# Minibinder design against SEC23

The target was protein transport protein SEC23 from Sclerodermatineae.

Target sequence: MPLLGTKSSPELFQGDCSQVRTFLDHYDQLCTFHNVTSDQEMVTSILQYCNTRVREIIEGMPHFHTPDWVRLKASLLCYFDADIFDERFFERDLKSLVL

Starting binder sequence: SREKRRRVAELLEELRELLAALAEGDPDVDKKRIAKAFYEIEEVIGDDEVLKRILARIMKKYLARYLNVPRERLAEALKETIRMIDRFIEALKQ

Backbone model:
Amino acid sequence: MPLLGTKSSPELFQGDCSQVRTFLDHYDQLCTFHNVTSDQEMVTSILQYCNTRVREIIEGMPHFHTPDWVRLKASLLCYFDADIFDERFFERDLKSLVL
Amino acid sequence: SREKRRRVAELLEELRELLAALAEGDPDVDKKRIAKAFYEIEEVIGDDEVLKRILARIMKKYLARYLNVPRERLAEALKETIRMIDRFIEALKQ
């Protein structure tokens, strides 16, 4: 896997919601190219491309400790993607709990 | 289920306390504990799509503020996240 700051390396992921899909797609491509295929390697190796705050979030995930790349990736998309839910859905979903 | 809702509300109370402590600069609260608290709630929620969406919105608000706001302004920036958690807890108790 390329070292951070080299030509092939992804840019450092700092948690920008507009960049999370691009970052994960690039990381997947690098893993395929370099034959990094085990869940243990994939969940560990992504940390080198993340800033300290993002690393702390990933290291708190159950899918990091019981390695599961597919589920870890899904959690990252769920929590970092800007387009998943807006304020109107928050209020609507809360009301549905009362009914 | 009622037990699931009660357990989620208990964990949300704990998360709320961690966020308040983080906002006040408590050195015993680190960011790993906050992330772990969110994922413990996700585990209890399971595949309940409504609860998952509500929690994801709160996590997104937290991440947007935590990652982008200077430390000295973190207390004010986290107020909305804490308010959303309080709203979620109240809805669960209905």

All structures and binding outcomes described here were computed, and none was measured.

## Round 1: V50→I/R57→M

Swapping in V50→I/R57→M left predicted binding level with the parent, and the pair was not kept. On the binder's third helix, I50 retained valine's contact with target D93 and also reached L97. M57 stayed against target F90 and added F89, but gave up arginine's contact with D86 and salt bridge to E87. The nonpolar gains may have offset the polar losses.

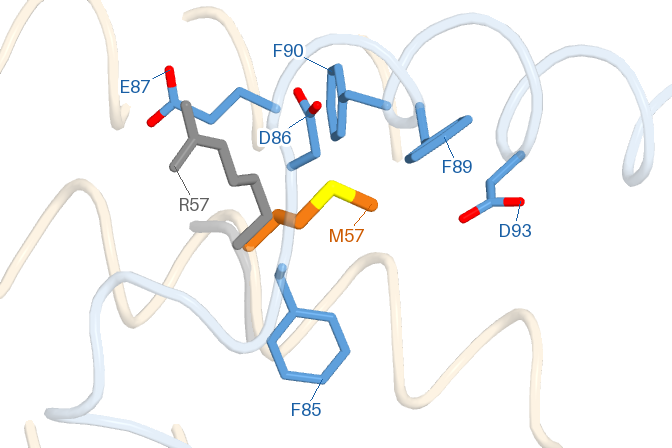
R57→M near target D86, E87, F89 and F90, with the old side chain in gray, the new one in orange and target residues in blue. In every panel, a dashed line is a polar contact in that particular model; some don't hold up in repeat predictions, and the text doesn't count them.

## Round 2: V69→A

With V69→A, the binder was predicted to bind more avidly, and this became the parent. Valine, in the loop after helix 3, had only grazed target R53, whereas alanine hydrogen-bonded to it through the backbone. The smaller side chain probably let the main chain approach the arginine.

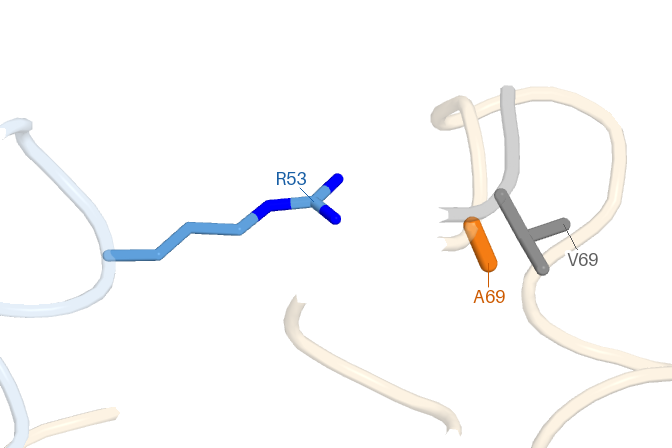
V69→A beside target R53.

## Round 3: E42→K/M84→K

Once E42→K/M84→K was introduced, modelled binding was looser, so the parent stayed. Binder E42 on helix 2 had hydrogen-bonded to target Y79, and M84 on helix 4 had rested against target F90. The variant could not be placed reliably. Lysine cannot accept a hydrogen bond as glutamate does, and it brings charge to a nonpolar contact, so either replacement could have been responsible.

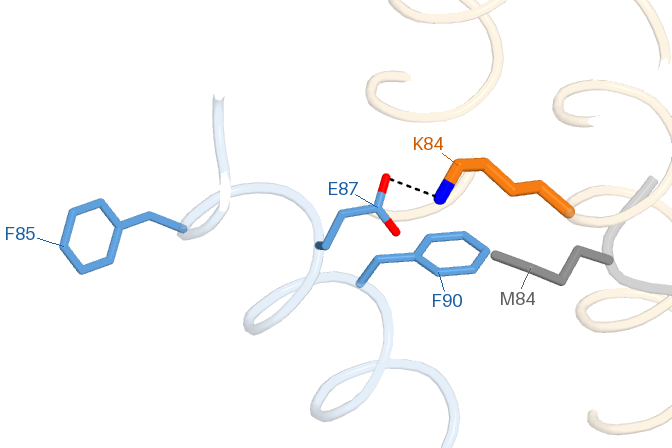
M84→K with target F85, E87 and F90.

## Round 4: A35→R/R57→M

A35→R/R57→M made a weaker predicted binder and was dropped. In the parent, A35 on helix 2 sat against target I57, while binder R57 lay along target F85, F89 and F90. No dependable binding arrangement emerged for the variant. Since M57 had been tolerated in round 1, crowding by R35 was the likelier cause, although it was not tested alone.

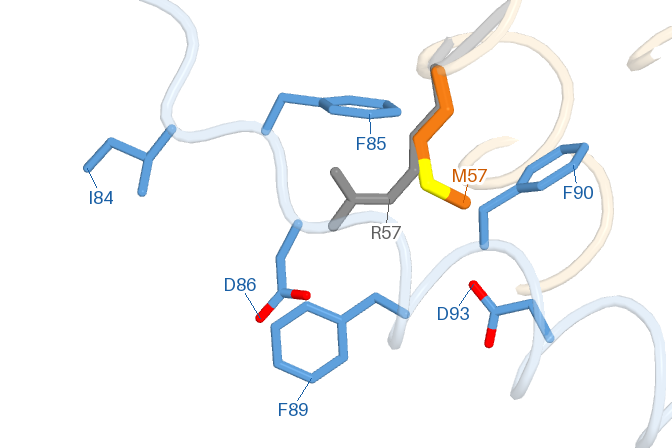
R57→M near target F85, F89 and F90, with the variant overlaid on the parent's pose.

## Round 5: M59→L/R87→L

With M59→L/R87→L, the binder was expected to bind much as before, and the parent was retained. L59 on helix 3 took over methionine's contact with target Y79. L87 on helix 4 still met target L94 but could not form arginine's salt bridge to E91. That bridge appeared dispensable, at least in this pairing.

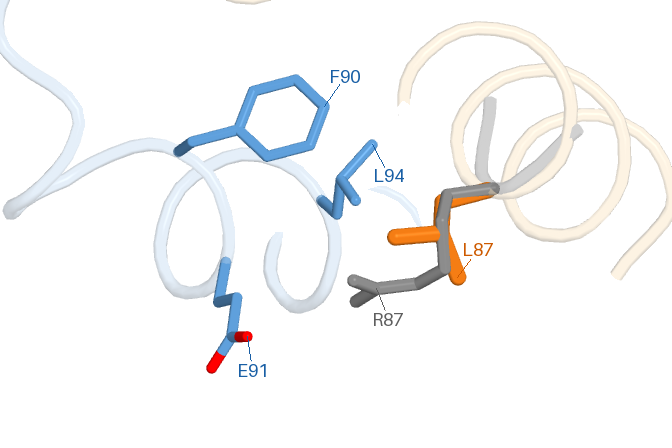
R87→L with target F90, E91 and L94.

## Round 6: I54→L

Once I54→L was made, predicted binding held steady, and the parent stood. Both isomers fitted among target F90, D93, L94 and L97 from helix 3, while elsewhere binder K36 lost touch with target G60. This largely hydrophobic site seemed to accept either branching pattern at the same side-chain volume.

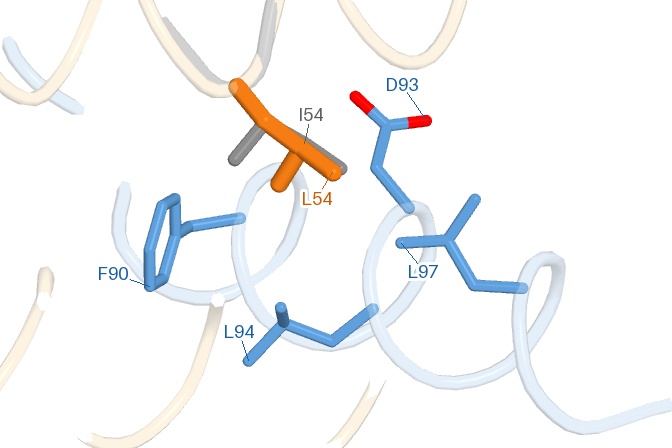
I54→L among target F90, D93, L94 and L97.

## Round 7: Y39→F

Swapping in Y39→F gave a far stronger predicted binder, which became the parent. Tyrosine on helix 2 had contacted target M61 and P62. Phenylalanine kept both and also met target Y79, a contact present in the starting design but missing in the parent. Removing the hydroxyl plausibly let the ring settle into this nonpolar patch without the cost of burying a polar group.

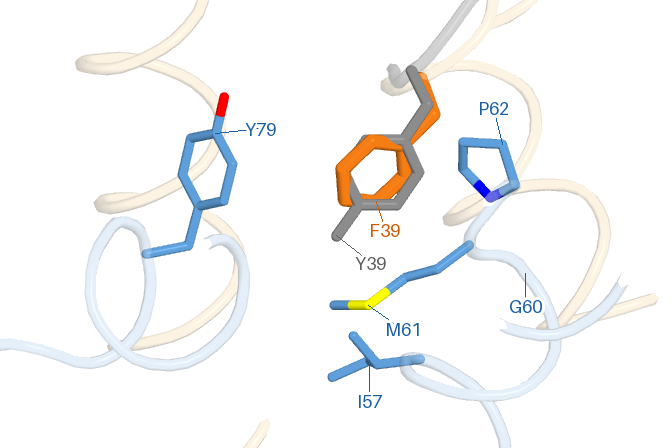
Y39→F near target M61, P62 and Y79.

## Round 8: A35→Y/F39→M

With A35→Y/F39→M, the binder was predicted to bind far less avidly, and the pair was discarded. The parent's A35 had fitted against target I57, and F39 against M61, P62 and Y79, but the variant's position on the target was uncertain. Tyrosine may have been too bulky for the alanine site, and flexible methionine may have been a poor substitute for a flat ring. The two effects could not be separated.

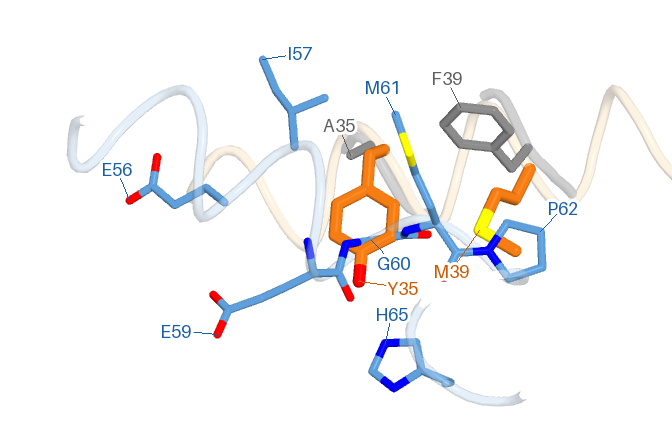
A35→Y/F39→M near target I57, G60, M61 and P62, with the variant superimposed on the parent's pose.

## Round 9: R57→K/M84→Y

Once R57→K/M84→Y was introduced, computed binding loosened, and the parent was kept. Binder K57 still met target F90 but exchanged D86 for F85. Y84 retained methionine's contact with F90, reached F85 and hydrogen-bonded to target E87. Elsewhere, binder K60 gained target D83, while binder R71 came close to the likewise positive target R53. That repulsion may have contributed, but the added contacts otherwise did little to explain the decline.

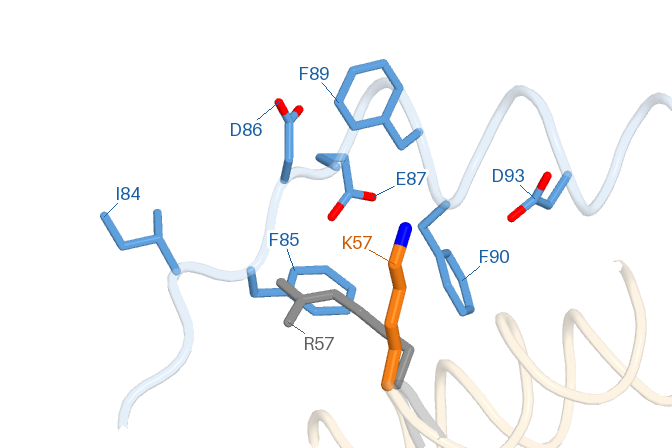
R57→K near target F85, D86, E87 and F90.

## Round 10: K36→F

K36→F left the binder about equal to the parent in predicted strength and was not carried forward. Lysine and phenylalanine alike only skimmed target G60 from helix 2. Glycine offers no side chain for a ring to lean on, which may be why the added hydrophobicity brought nothing.

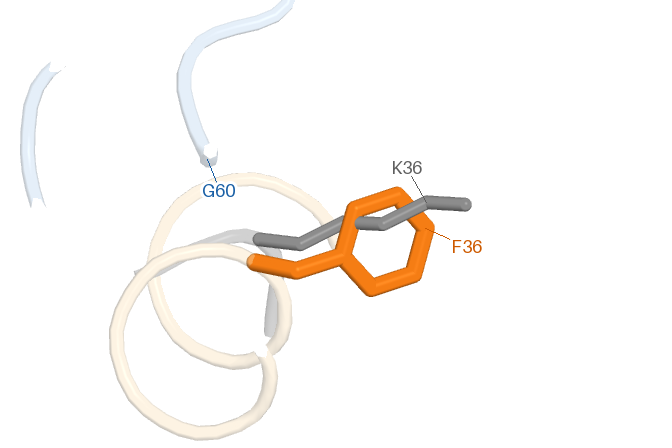
K36→F beside target G60.

## Round 11: R57→P/P70→L

With R57→P/P70→L, the binder was expected to bind far less avidly, and the parent remained. Binder R57 had contacted target D86 and F90, while P70, in the loop after helix 3, had been only marginally near target R53. The variant had no trustworthy placement. Proline lacks the backbone NH that a helix needs and could have distorted helix 3, though losing the loop's rigid proline might also have mattered.

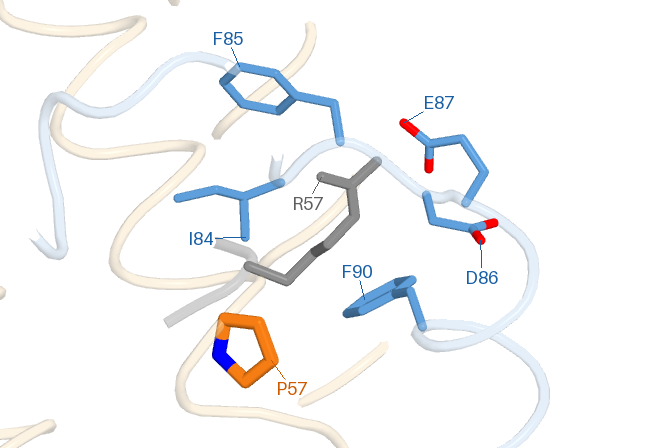
R57→P near target F85, D86, E87 and F90, with the variant overlaid on the parent's pose.

## Round 12: F39→R

Once F39→R was made, the binder held the target more loosely in the model, so F39 was retained. Arginine left target M61 and Y79 and lay against P62, H63 and T66 as the binder shifted position. Binder K31 moved from target E56 to E59, K32 left both for H65, and E42 hydrogen-bonded to H63. The nonpolar patch apparently could not accommodate the charge, and the new contacts did not compensate.

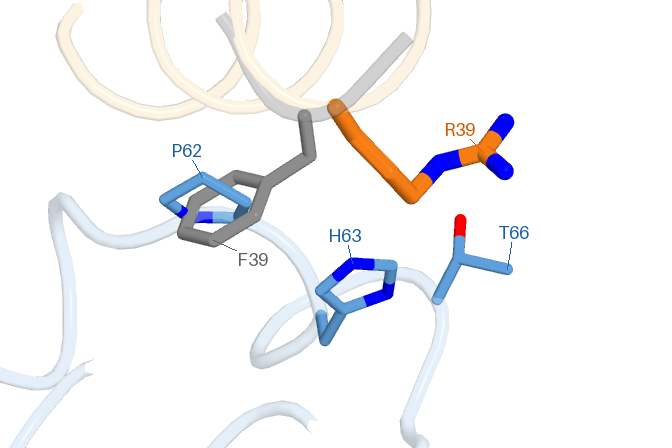
F39→R with target P62, H63 and T66, and the parent superimposed on the new pose.

## Round 13: R53→K

Swapping in R53→K on the binder's third helix left predicted binding about the same, and the parent stayed. Lysine lost the salt bridge to target D93, but also escaped arginine's closeness to the positive target R92. Binder V50 moved from target D93 to L97, and binder R87 gained F90. Lost attraction and relieved repulsion may have roughly cancelled.

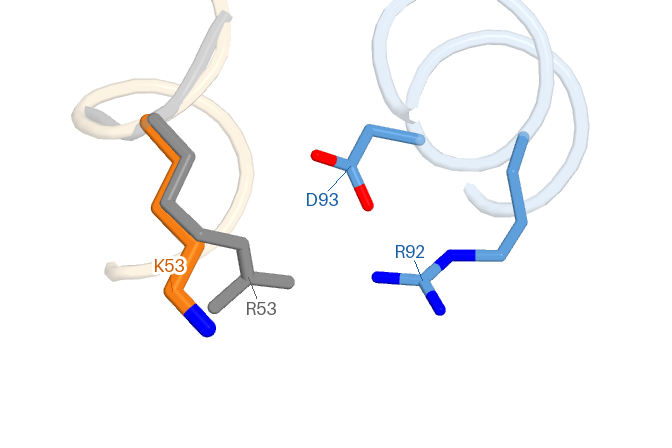
Binder R53→K near target R92 and D93.

## Round 14: I54→W/K60→S

With I54→W/K60→S, predicted binding was far less avid, and the pair was dropped. On helix 3, I54 had nestled among target F90, D93, L94 and L97, and K60 had stretched along target Y79 and F85. The variant could not be positioned with any certainty. Tryptophan may have overfilled a site that accepted isoleucine and leucine, while serine was probably too short to replace lysine's contacts.

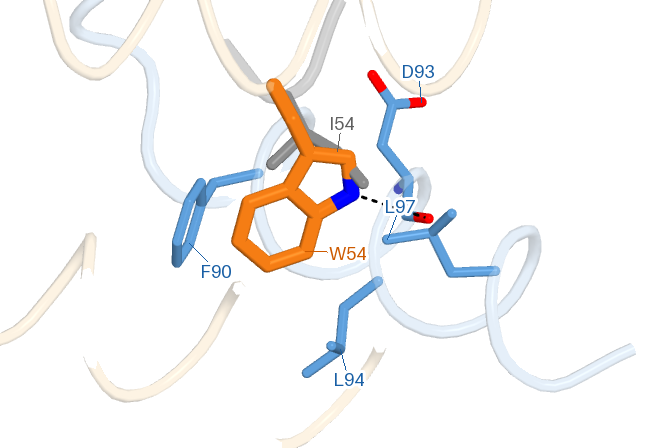
I54→W among target F90, D93, L94 and L97.

## Round 15: A69→L

Once A69→L was introduced, modelled binding became far looser, and alanine was kept. The loop's backbone hydrogen bond to target R53 gave way to a glancing contact, and binder K32 lost target E56. Together with round 2, this suggested that both valine and leucine held the backbone too far from the arginine.

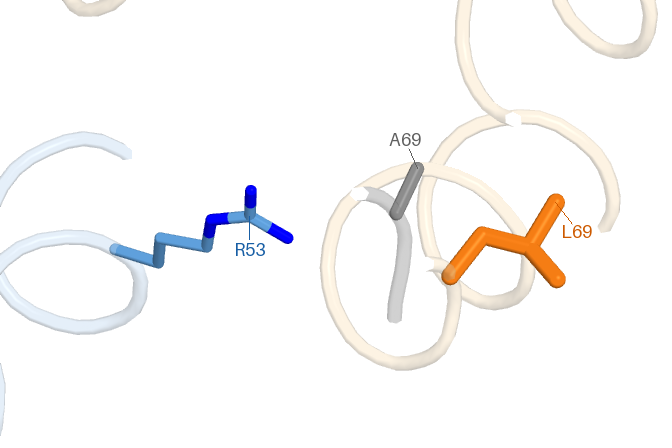
A69→L beside target R53.

## Round 16: K36→A/L63→I

K36→A/L63→I produced a stronger predicted binder, which became the parent. A36 remained at the fringe of target G60, and I63 on helix 3 met target I57, Y79 and F80 just as leucine had. The new contact was between binder L67 and target V54. A subtle repacking of this hydrophobic cluster was plausible, but neither replacement could be credited separately.

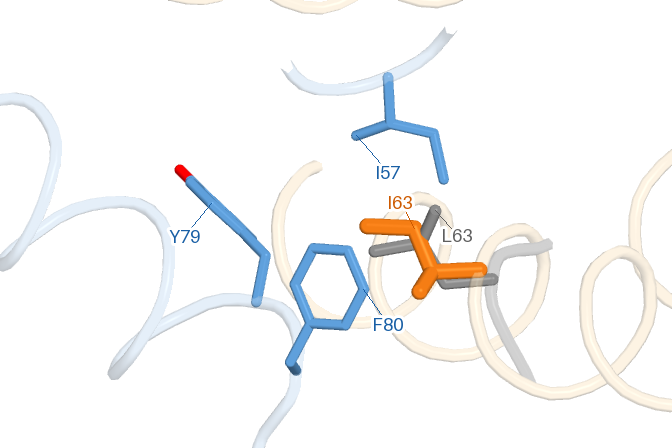
L63→I among target I57, Y79 and F80.

## Round 17: A36→S/R71→K

With A36→S/R71→K, the binder was predicted to bind just as before, and the parent was unchanged. S36 sat more firmly against target G60, while the loop's K71, like arginine before it, hardly engaged target R53. Binder K32 lost its contact with target E56. Both replacements were conservative and peripheral, which probably limited their effect.

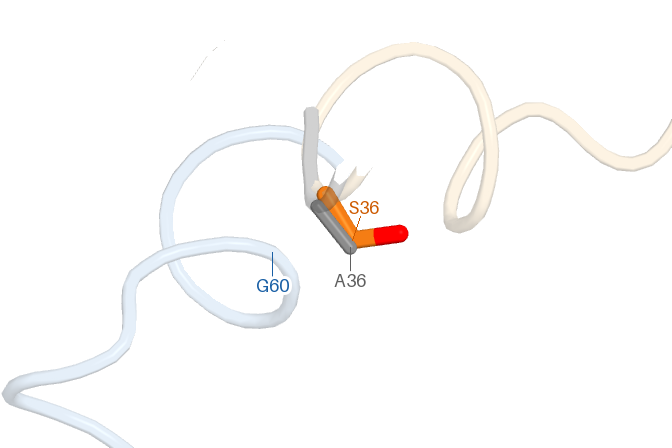
A36→S beside target G60.

## Round 18: K31→A/A64→R

Once K31→A/A64→R was adopted, the binder bound more tightly in the model, and the pair was kept. Lysine on helix 2 had rested on target E56, whereas A31 only brushed target R53, E56 and I57. On helix 3, A64 had lacked a steady partner, but R64 lay against target D83 and hydrogen-bonded to its backbone.

Binder R57 also formed a salt bridge to target D83, and binder A36 made a backbone-to-backbone hydrogen bond with target G60. These gains apparently outweighed the loss of binder K32's salt bridge to target E59 and the approach of binder D30 to the similarly charged target E56. A closer fit of helix 2, the new arginine contacts or both could have been responsible.

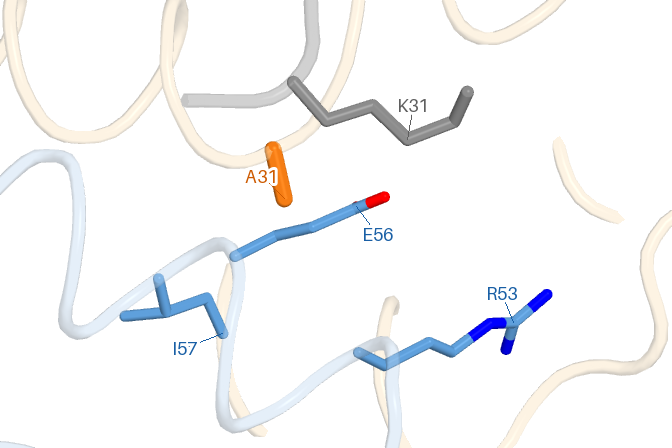
K31→A near target R53, E56 and I57.

## Final design

The best design was the round 18 variant, carrying K31→A/K36→A/Y39→F/L63→I/A64→R/V69→A. It was predicted to bind far better than the starting binder, with a confidently modelled interface.

Final binder sequence: SREKRRRVAELLEELRELLAALAEGDPDVDAKRIAAAFFEIEEVIGDDEVLKRILARIMKKYIRRYLNAPRERLAEALKETIRMIDRFIEALKQ

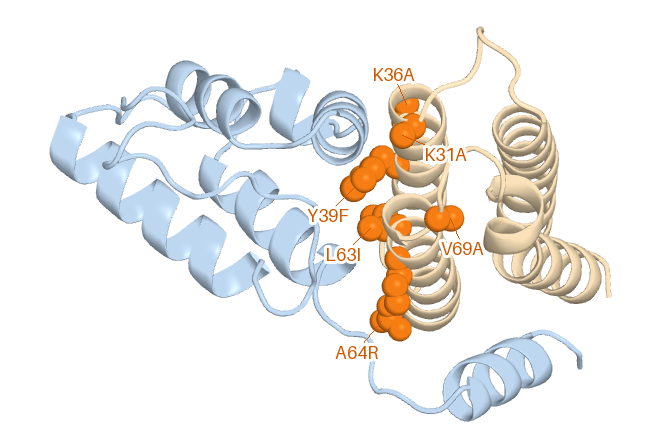
The final complex, with the target in pale blue, the binder in pale orange and side chains that differ from the start as orange spheres.

## What the predictions favored against SEC23

The predictions favored close nonpolar contact with two target regions. In the first, binder F39 covered target M61, P62 and Y79, with binder M59 also against Y79 and binder I63 and L67 against target I57 and F80. Phenylalanine at 39 clearly outperformed both tyrosine and arginine. In the second, target F90, L94 and L97 were covered by binder L51, I54, I58, M84 and F88, with a medium-sized aliphatic residue, isoleucine or leucine, suiting position 54.

Small side chains were favored where the binder came close to the target. Alanine at 69 allowed a backbone hydrogen bond to target R53, and both variants that enlarged binder A35, next to target I57, fared worse. Position 36 was more permissive.

Among polar contacts, the best design had binder R57 and R64 at target D83, and binder E42 at target Y79. The salt bridges from binder R53 and R87 could each be lost with little predicted change. Larger residues at 69 and charge at 39 were the clearest things to avoid. Bulk at 35, tryptophan at 54, proline at 57 and lysine at 42 or 84 also appeared in variants with weaker predicted binding, though only alongside other replacements.